# Nanobody replacements against a bacterial glutamate uptake regulatory protein

Target, glutamate uptake regulatory protein: MRKNGVILRQVALVDPKAVGLGETFFVAVRTSKHDDDWLTAFTEAVIAIPEILEVHRLTGDIDYLLKVQVGATAKFDRIYKNLISRISLYNVTSSLSMETIKSTTALKV

Starting nanobody: QVQLVESGGGLVQPGGRLRLSCAASGFTSNRYEMQWYRQSPGTERELVAAIFIANDFTDYGDSVKGRFTISRDNAKTTVYLEMNSLKPEDTATYYCSAERRADEYWGRGTQVTVSS

Predicted complex (target, then binder):
Amino acid sequence: MRKNGVILRQVALVDPKAVGLGETFFVAVRTSKHDDDWLTAFTEAVIAIPEILEVHRLTGDIDYLLKVQVGATAKFDRIYKNLISRISLYNVTSSLSMETIKSTTALKV
Amino acid sequence: QVQLVESGGGLVQPGGRLRLSCAASGFTSNRYEMQWYRQSPGTERELVAAIFIANDFTDYGDSVKGRFTISRDNAKTTVYLEMNSLKPEDTATYYCSAERRADEYWGRGTQVTVSS
């Protein structure tokens, strides 16, 4: 079990293609708005969309990077429209992942 | 367990109106998408309308834009499809479905027939 908060939670790893979710999109967001109101709206929008698996705030030229997991491009399009309907995005680049060369959450402990 | 039950289908004349209902039960959160699909014999299922339950974002198939409206009740347990200006081409079995990540759920469908 989890002792002293070292283990956060236990999950099963699933092959996304085997469950019909074989498309991974990375969405790079640049925004001119960084105030608390925008951040609140952005956070609420991404939390409401379960297909958005990860959201990272970055240093450098890109402000946020999202990982979106779906079964089809049409679903990604609906998720994208949903996201931009809730928040102002200045510059957005979407990239389909053509191949996952390495992916792990395992840590050497 | 998740269950979806459609109602409201029937026979209507061209130009008429119908409202379909889909009662959803068994969901533990509002973080899912509900959809209406339709299918005529010999054709593939076609997306009609979709709604993201958490924030009410909606989308529509091109053939029904401006005529159909998807919505939900305040309790977020029932989704509606308001169908206006119905055409013979809208004749189909209409299915309610729900999608949550990898999980897909379907109702049994309700028949809509538009004929003069």

Every structure and binding outcome here is predicted from modeled complexes rather than measured.

## A54N/F57L/A102G

Problem: Should we expect A54N/F57L/A102G, in the binder's CDR2 and CDR3 loops, to boost binding?

Solution: No, expect a decline; the starting design remains the incumbent. Its Phe57 rests against target Lys81, Asn82 and Ser85, its Ala102 meets target Val19 and Leu21, and its Ala54 grazes target Ala48. The mutant cannot be placed reliably, and no single replacement can be blamed.

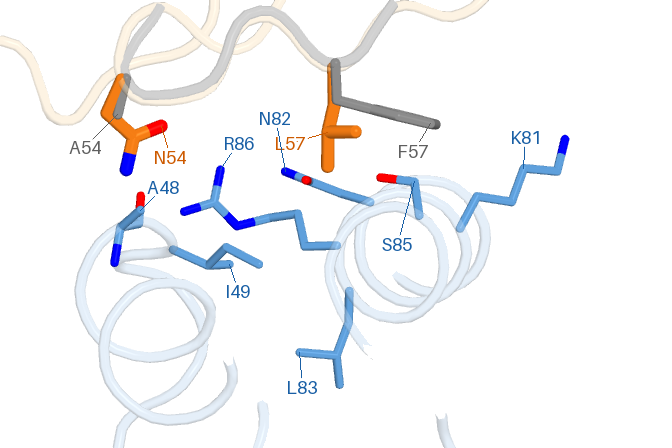
F57L and A54N overlaid on the earlier pose near target Ala48, Lys81 and Asn82, with old side chains gray, new ones orange and target residues blue. These views use one predicted model apiece and draw its polar contacts as dashes; the text goes by what most predictions agree on, which may be fewer bonds.

## A50Y

Problem: Does the CDR2 mutant A50Y show enhanced predicted affinity over the incumbent?

Solution: No, diminished. Binder Ala50 just reaches target Arg78, and with tyrosine no convincing complex forms. There may be too little room for a ring.

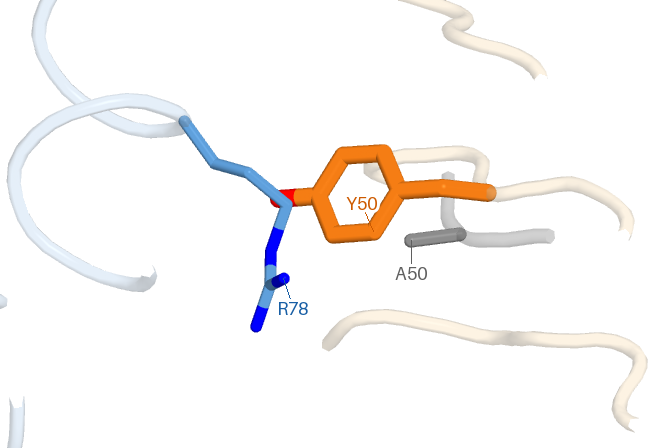
A50Y beside target Arg78.

## F52V/F57E/E99S

Problem: Where does F52V/F57E/E99S, spanning CDR2 and CDR3, land in predicted binding?

Solution: Below the incumbent. Binder Phe52 lies against Arg78, Ile79 and Asn82 of a target helix, while binder Glu99 forms a salt bridge with target Lys75. The mutant, whose placement is uncertain, gives up two rings and that acid; any of these losses could matter.

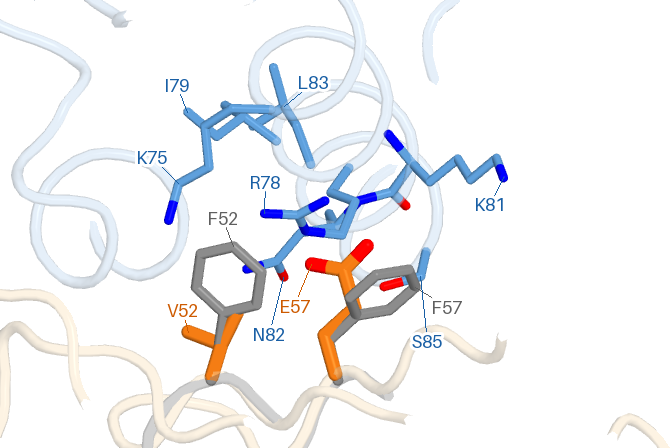
F57E and F52V overlaid on the earlier pose near target Arg78, Ile79, Lys81 and Asn82.

## N55Y

Problem: Should we expect N55Y, in CDR2, to strengthen binding?

Solution: No, expect it to weaken. Binder Asn55 hydrogen-bonds to target Asn82 and leans on target Arg86. The mutant has no dependable pose, perhaps because tyrosine cannot reproduce the short amide's bonding geometry.

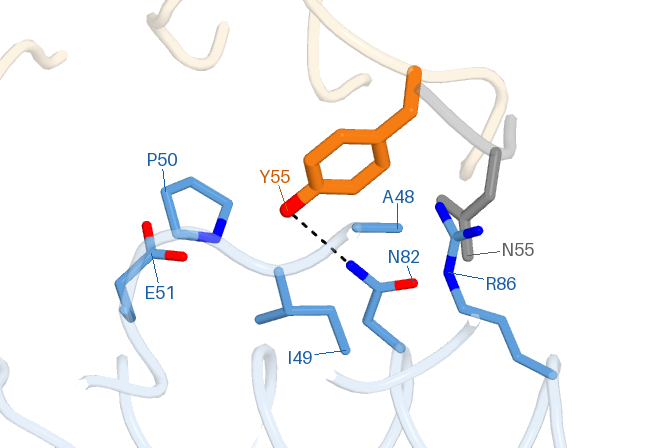
N55Y with target Asn82 and Arg86.

## A54I

Problem: Does A54I, in CDR2, enhance computed affinity?

Solution: No, it is comparable, and alanine stays. Isoleucine turns a glancing touch on target Ala48 into fuller nonpolar contact, which apparently adds little.

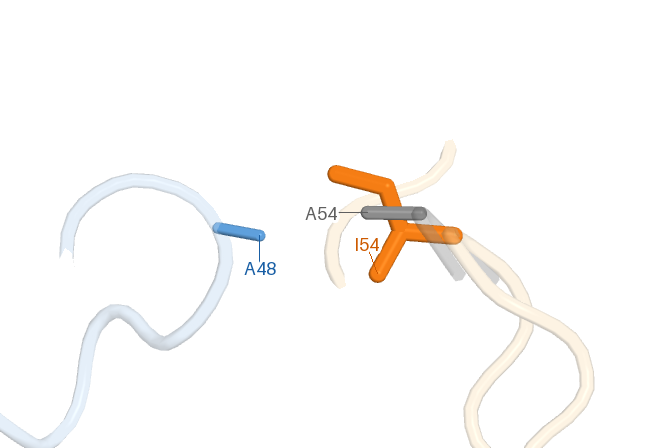
A54I beside target Ala48.

## R101G

Problem: Where does the CDR3 mutant R101G land in predicted binding?

Solution: Above the incumbent, which it replaces. Binder Arg101 lies against target Pro50; glycine instead makes a backbone hydrogen bond to target Glu51. Shedding a positive charge may help, since the wider target site is rich in lysine and arginine.

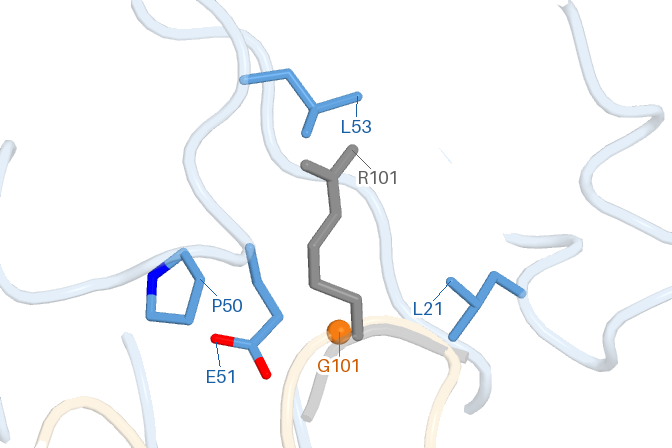
R101G with target Leu21, Pro50 and Glu51.

## S29D

Problem: Should we expect S29D, in CDR1, to boost binding?

Solution: Yes, a boost is predicted, and S29D is carried forward. Neither serine nor aspartate touches the target steadily, though binder Arg31 gains contact with target Ala48. A loop adjustment or longer-range attraction to the basic site could be responsible.

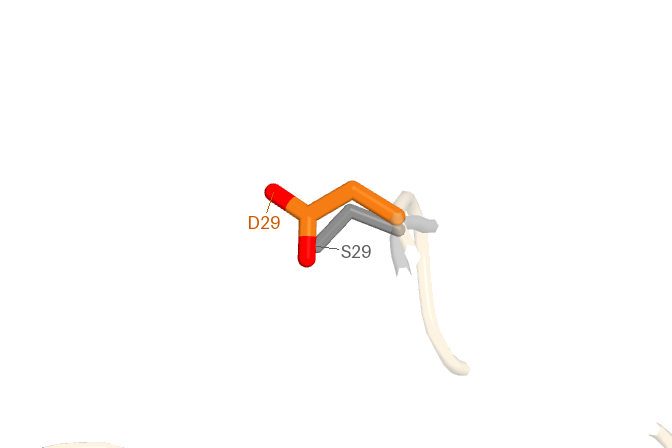
S29D, with no target residue close enough to draw.

## F52L/F57W/D59H

Problem: Does F52L/F57W/D59H, all in CDR2, show enhanced modeled affinity?

Solution: No, greatly diminished. Binder Asp59 forms a salt bridge with target Lys81 and contacts target Arg78. Replacing it along with both helix-facing phenylalanines leaves no credible complex, and the three effects cannot be separated.

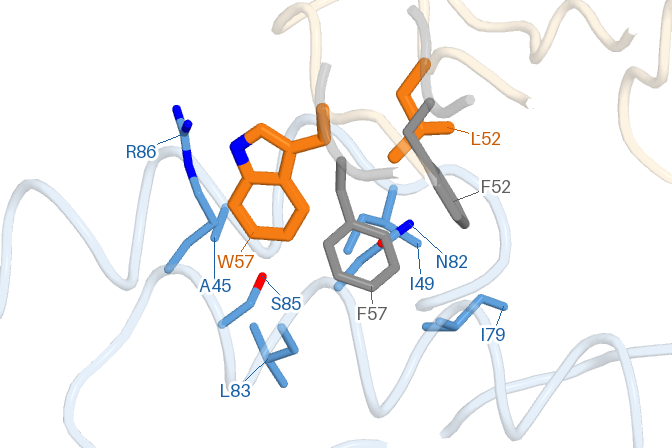
F57W and F52L with target Ile49, Ile79, Asn82 and Ser85.

## F57W/G101R/D103Y

Problem: Where does F57W/G101R/D103Y, across CDR2 and CDR3, land in the predictions?

Solution: Far below the incumbent. The mutant enlarges the ring facing target Lys81, restores binder Arg101 and removes binder Asp103, which has no stable contact. Its pose is unresolved. The shift toward positive charge may hurt, as may tryptophan's bulk.

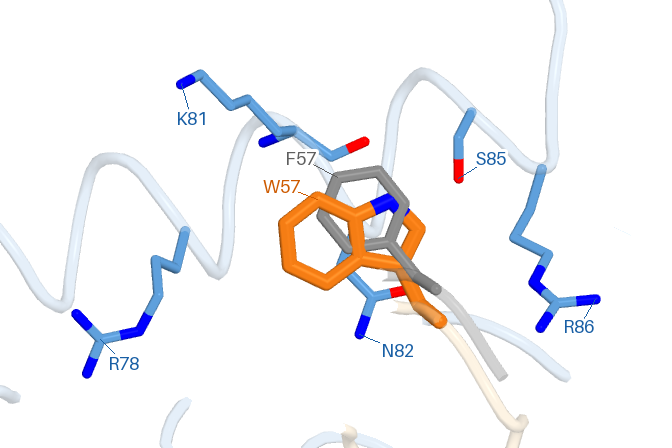
F57W with target Lys81, Asn82 and Ser85.

## N30D/F57G/G101L

Problem: Should we expect N30D/F57G/G101L, one replacement per CDR, to improve binding?

Solution: Yes, expect a gain; this becomes the incumbent. Binder Leu101 keeps the backbone bond to target Glu51 and nestles against target Leu21, Pro50 and Glu51. Binder Gly57 only skims target Asn82 and Arg86, and binder Asp30 adds charge without lasting contact. Binder Phe52 and Ala54 also gain contact with target Ile49 and Ala48, respectively. Leucine's nonpolar fit is a plausible contributor, but its share is not isolated.

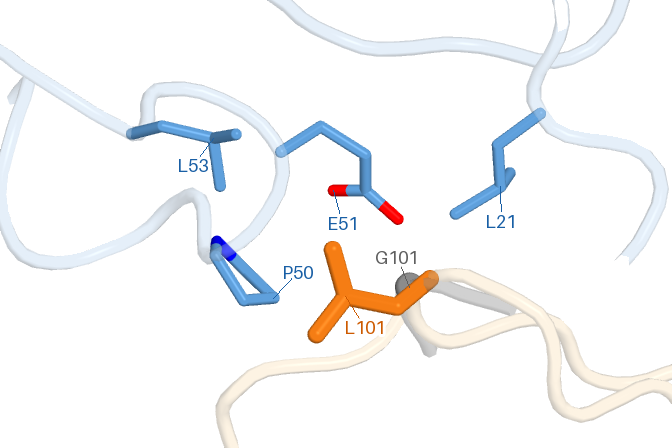
G101L with target Leu21, Pro50, Glu51 and Leu53.

## D56Y

Problem: Does D56Y, in CDR2, enhance predicted affinity?

Solution: No, it diminishes it. Binder Asp56 brushes target Arg86, whereas tyrosine finds no steady partner, and binder Ala54 loses its contact with target Ala48. Even a peripheral acid may supply useful attraction.

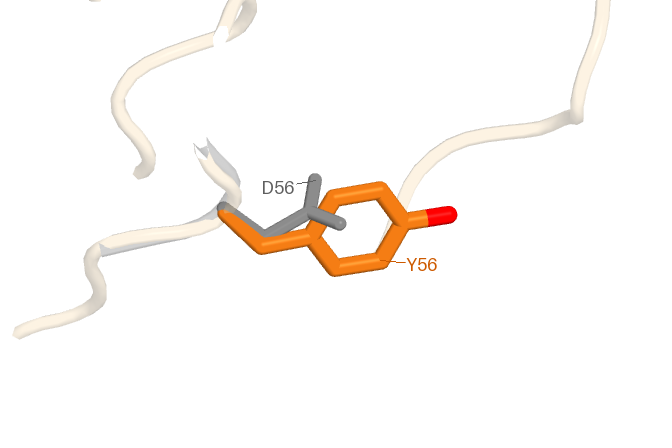
D56Y, with no target residue near enough to show.

## G57F

Problem: Where does the CDR2 reversion G57F land in computed binding?

Solution: On par with the incumbent, so glycine stays. The ring regains target Lys81, Asn82 and Ser85, and binder Arg100 meets target Pro50, but binder Ala54 loses target Ala48. In this background the ring seems dispensable despite its contacts.

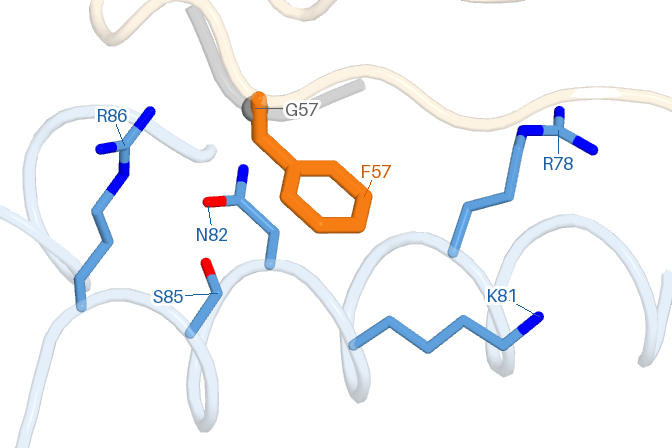
G57F with target Lys81, Asn82 and Ser85.

## R31F

Problem: Should we expect R31F, in CDR1, to boost binding?

Solution: No, expect a steep decline. Binder Arg31 hydrogen-bonds to the backbone of target Ile47 and lies along target Ile47 and Pro50. Phenylalanine's side chain cannot donate that bond, which may explain why the mutant finds no trustworthy fit.

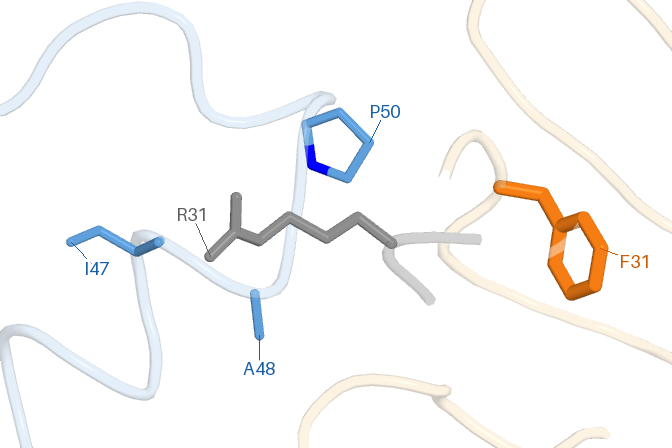
R31F overlaid on the earlier pose near target Ile47, Ala48 and Pro50.

## D59Y

Problem: Does the CDR2 mutant D59Y show enhanced modeled affinity?

Solution: No, comparable, and aspartate is retained. Binder Asp59 pairs with target Lys81 but also sits near the like-charged target Asp77. Tyrosine rests against target Arg78 and Lys81, so that contact and reduced repulsion may offset the lost salt bridge.

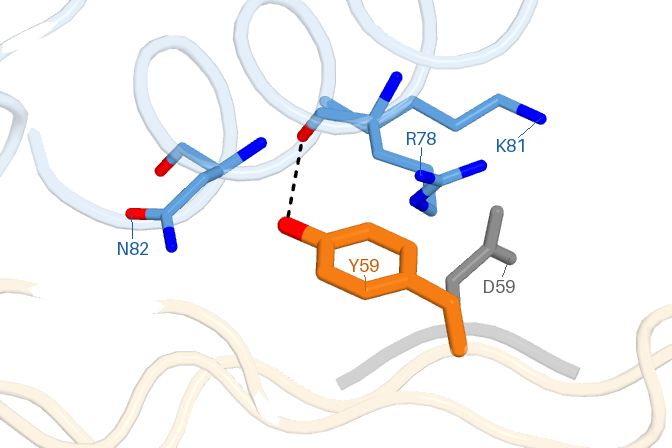
D59Y with target Arg78, Lys81 and Asn82.

## L101R

Problem: Where does L101R, in CDR3, land in predicted binding?

Solution: Far below the incumbent. Arginine keeps the backbone bond to target Glu51 and adds a hydrogen bond to the backbone of target Pro50, while binder Phe52 gains target Lys75. However, leucine's close fit against target Leu21 and Glu51 disappears. Hydrogen bonds apparently cannot compensate for putting a positive charge on this partly nonpolar patch.

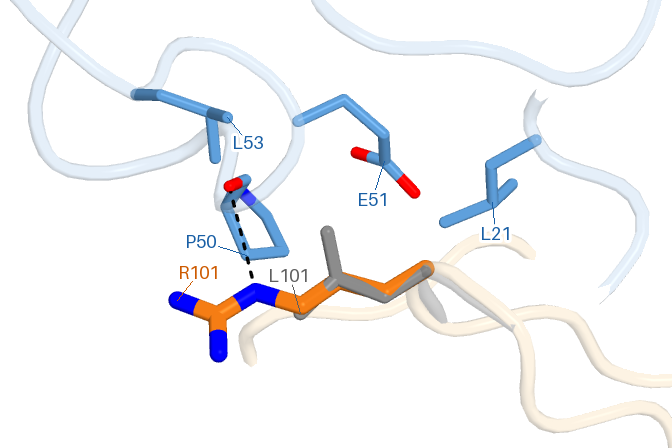
L101R with target Leu21, Pro50 and Glu51.

## D59P

Problem: Should we expect D59P, in CDR2, to strengthen binding?

Solution: No, expect a large drop. Proline removes the acid that pairs with target Lys81, and no reliable complex emerges. Since tyrosine is tolerated here, backbone distortion is a likelier cause than lost charge alone.

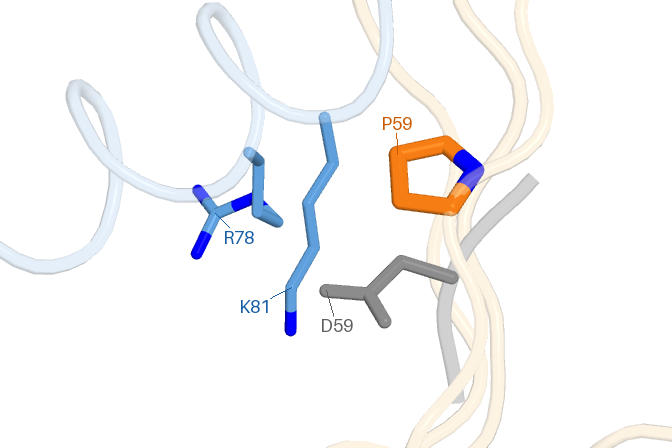
D59P with target Arg78 and Lys81.

## G57R/L101A/A102L

Problem: Does G57R/L101A/A102L, in CDR2 and CDR3, enhance computed affinity?

Solution: No, it falls sharply. The mutant cannot be positioned with confidence, so the causes are conjecture: arginine may be repelled near target Arg86, alanine may cover too little of target Leu21 and Pro50, and leucine may crowd target Val19.

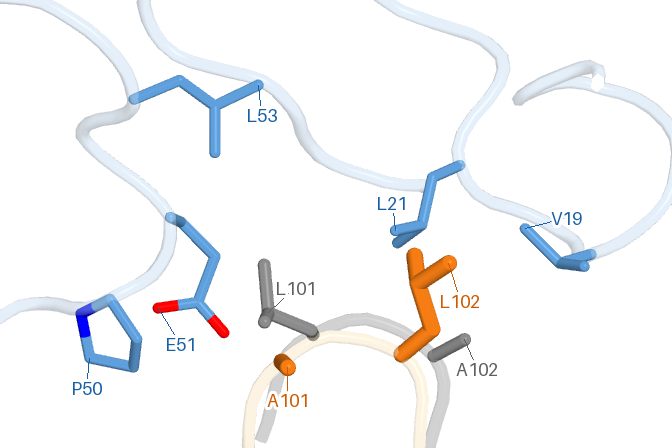
L101A and A102L overlaid on the earlier pose near target Val19, Leu21 and Pro50.

## What this target wants

The best design carries S29D/N30D/F57G/R101L. Its interface is confidently modeled, and it is predicted to bind far better than the start.

Final sequence: QVQLVESGGGLVQPGGRLRLSCAASGFTDDRYEMQWYRQSPGTERELVAAIFIANDGTDYGDSVKGRFTISRDNAKTTVYLEMNSLKPEDTATYYCSAERLADEYWGRGTQVTVSS

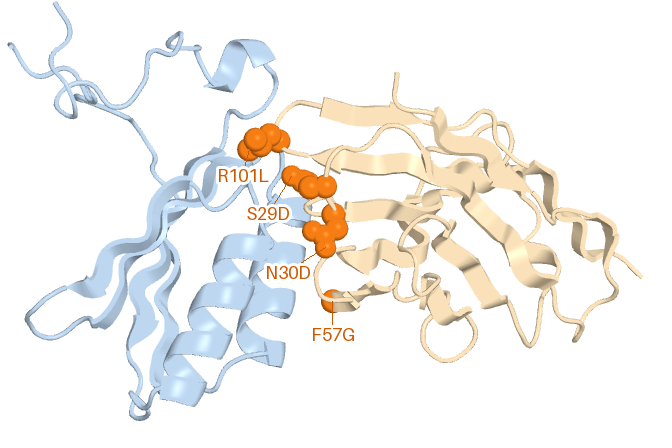
The final complex, with the target pale blue, the binder pale orange and side chains that differ from the start as orange spheres.

The predictions favor a nonpolar CDR3 surface, with binder Leu101 against target Leu21 and Pro50, and binder Ala102 against target Val19 and Leu21. In CDR1, they favor keeping binder Arg31 as a hydrogen-bond donor to the backbone of target Ile47.

Along the basic helix, binder Glu33 and Glu99 pair with target Lys75 and Arg78, binder framework Leu47 meets target Arg78, and aromatic binder Phe52 covers target Ile49, Arg78, Ile79 and Asn82; none of these binder positions is tested alone. The compact amide of binder Asn55 suits target Asn82. Peripheral acids appear favorable at binder positions 29 and 56, and possibly 30.

The models leave some freedom in the binder: alanine or isoleucine at 54, glycine or phenylalanine at 57, and aspartate or tyrosine at 59. They disfavor tyrosine at 50, 55 and 56, and strongly disfavor phenylalanine at 31, proline at 59 and arginine in place of leucine at 101.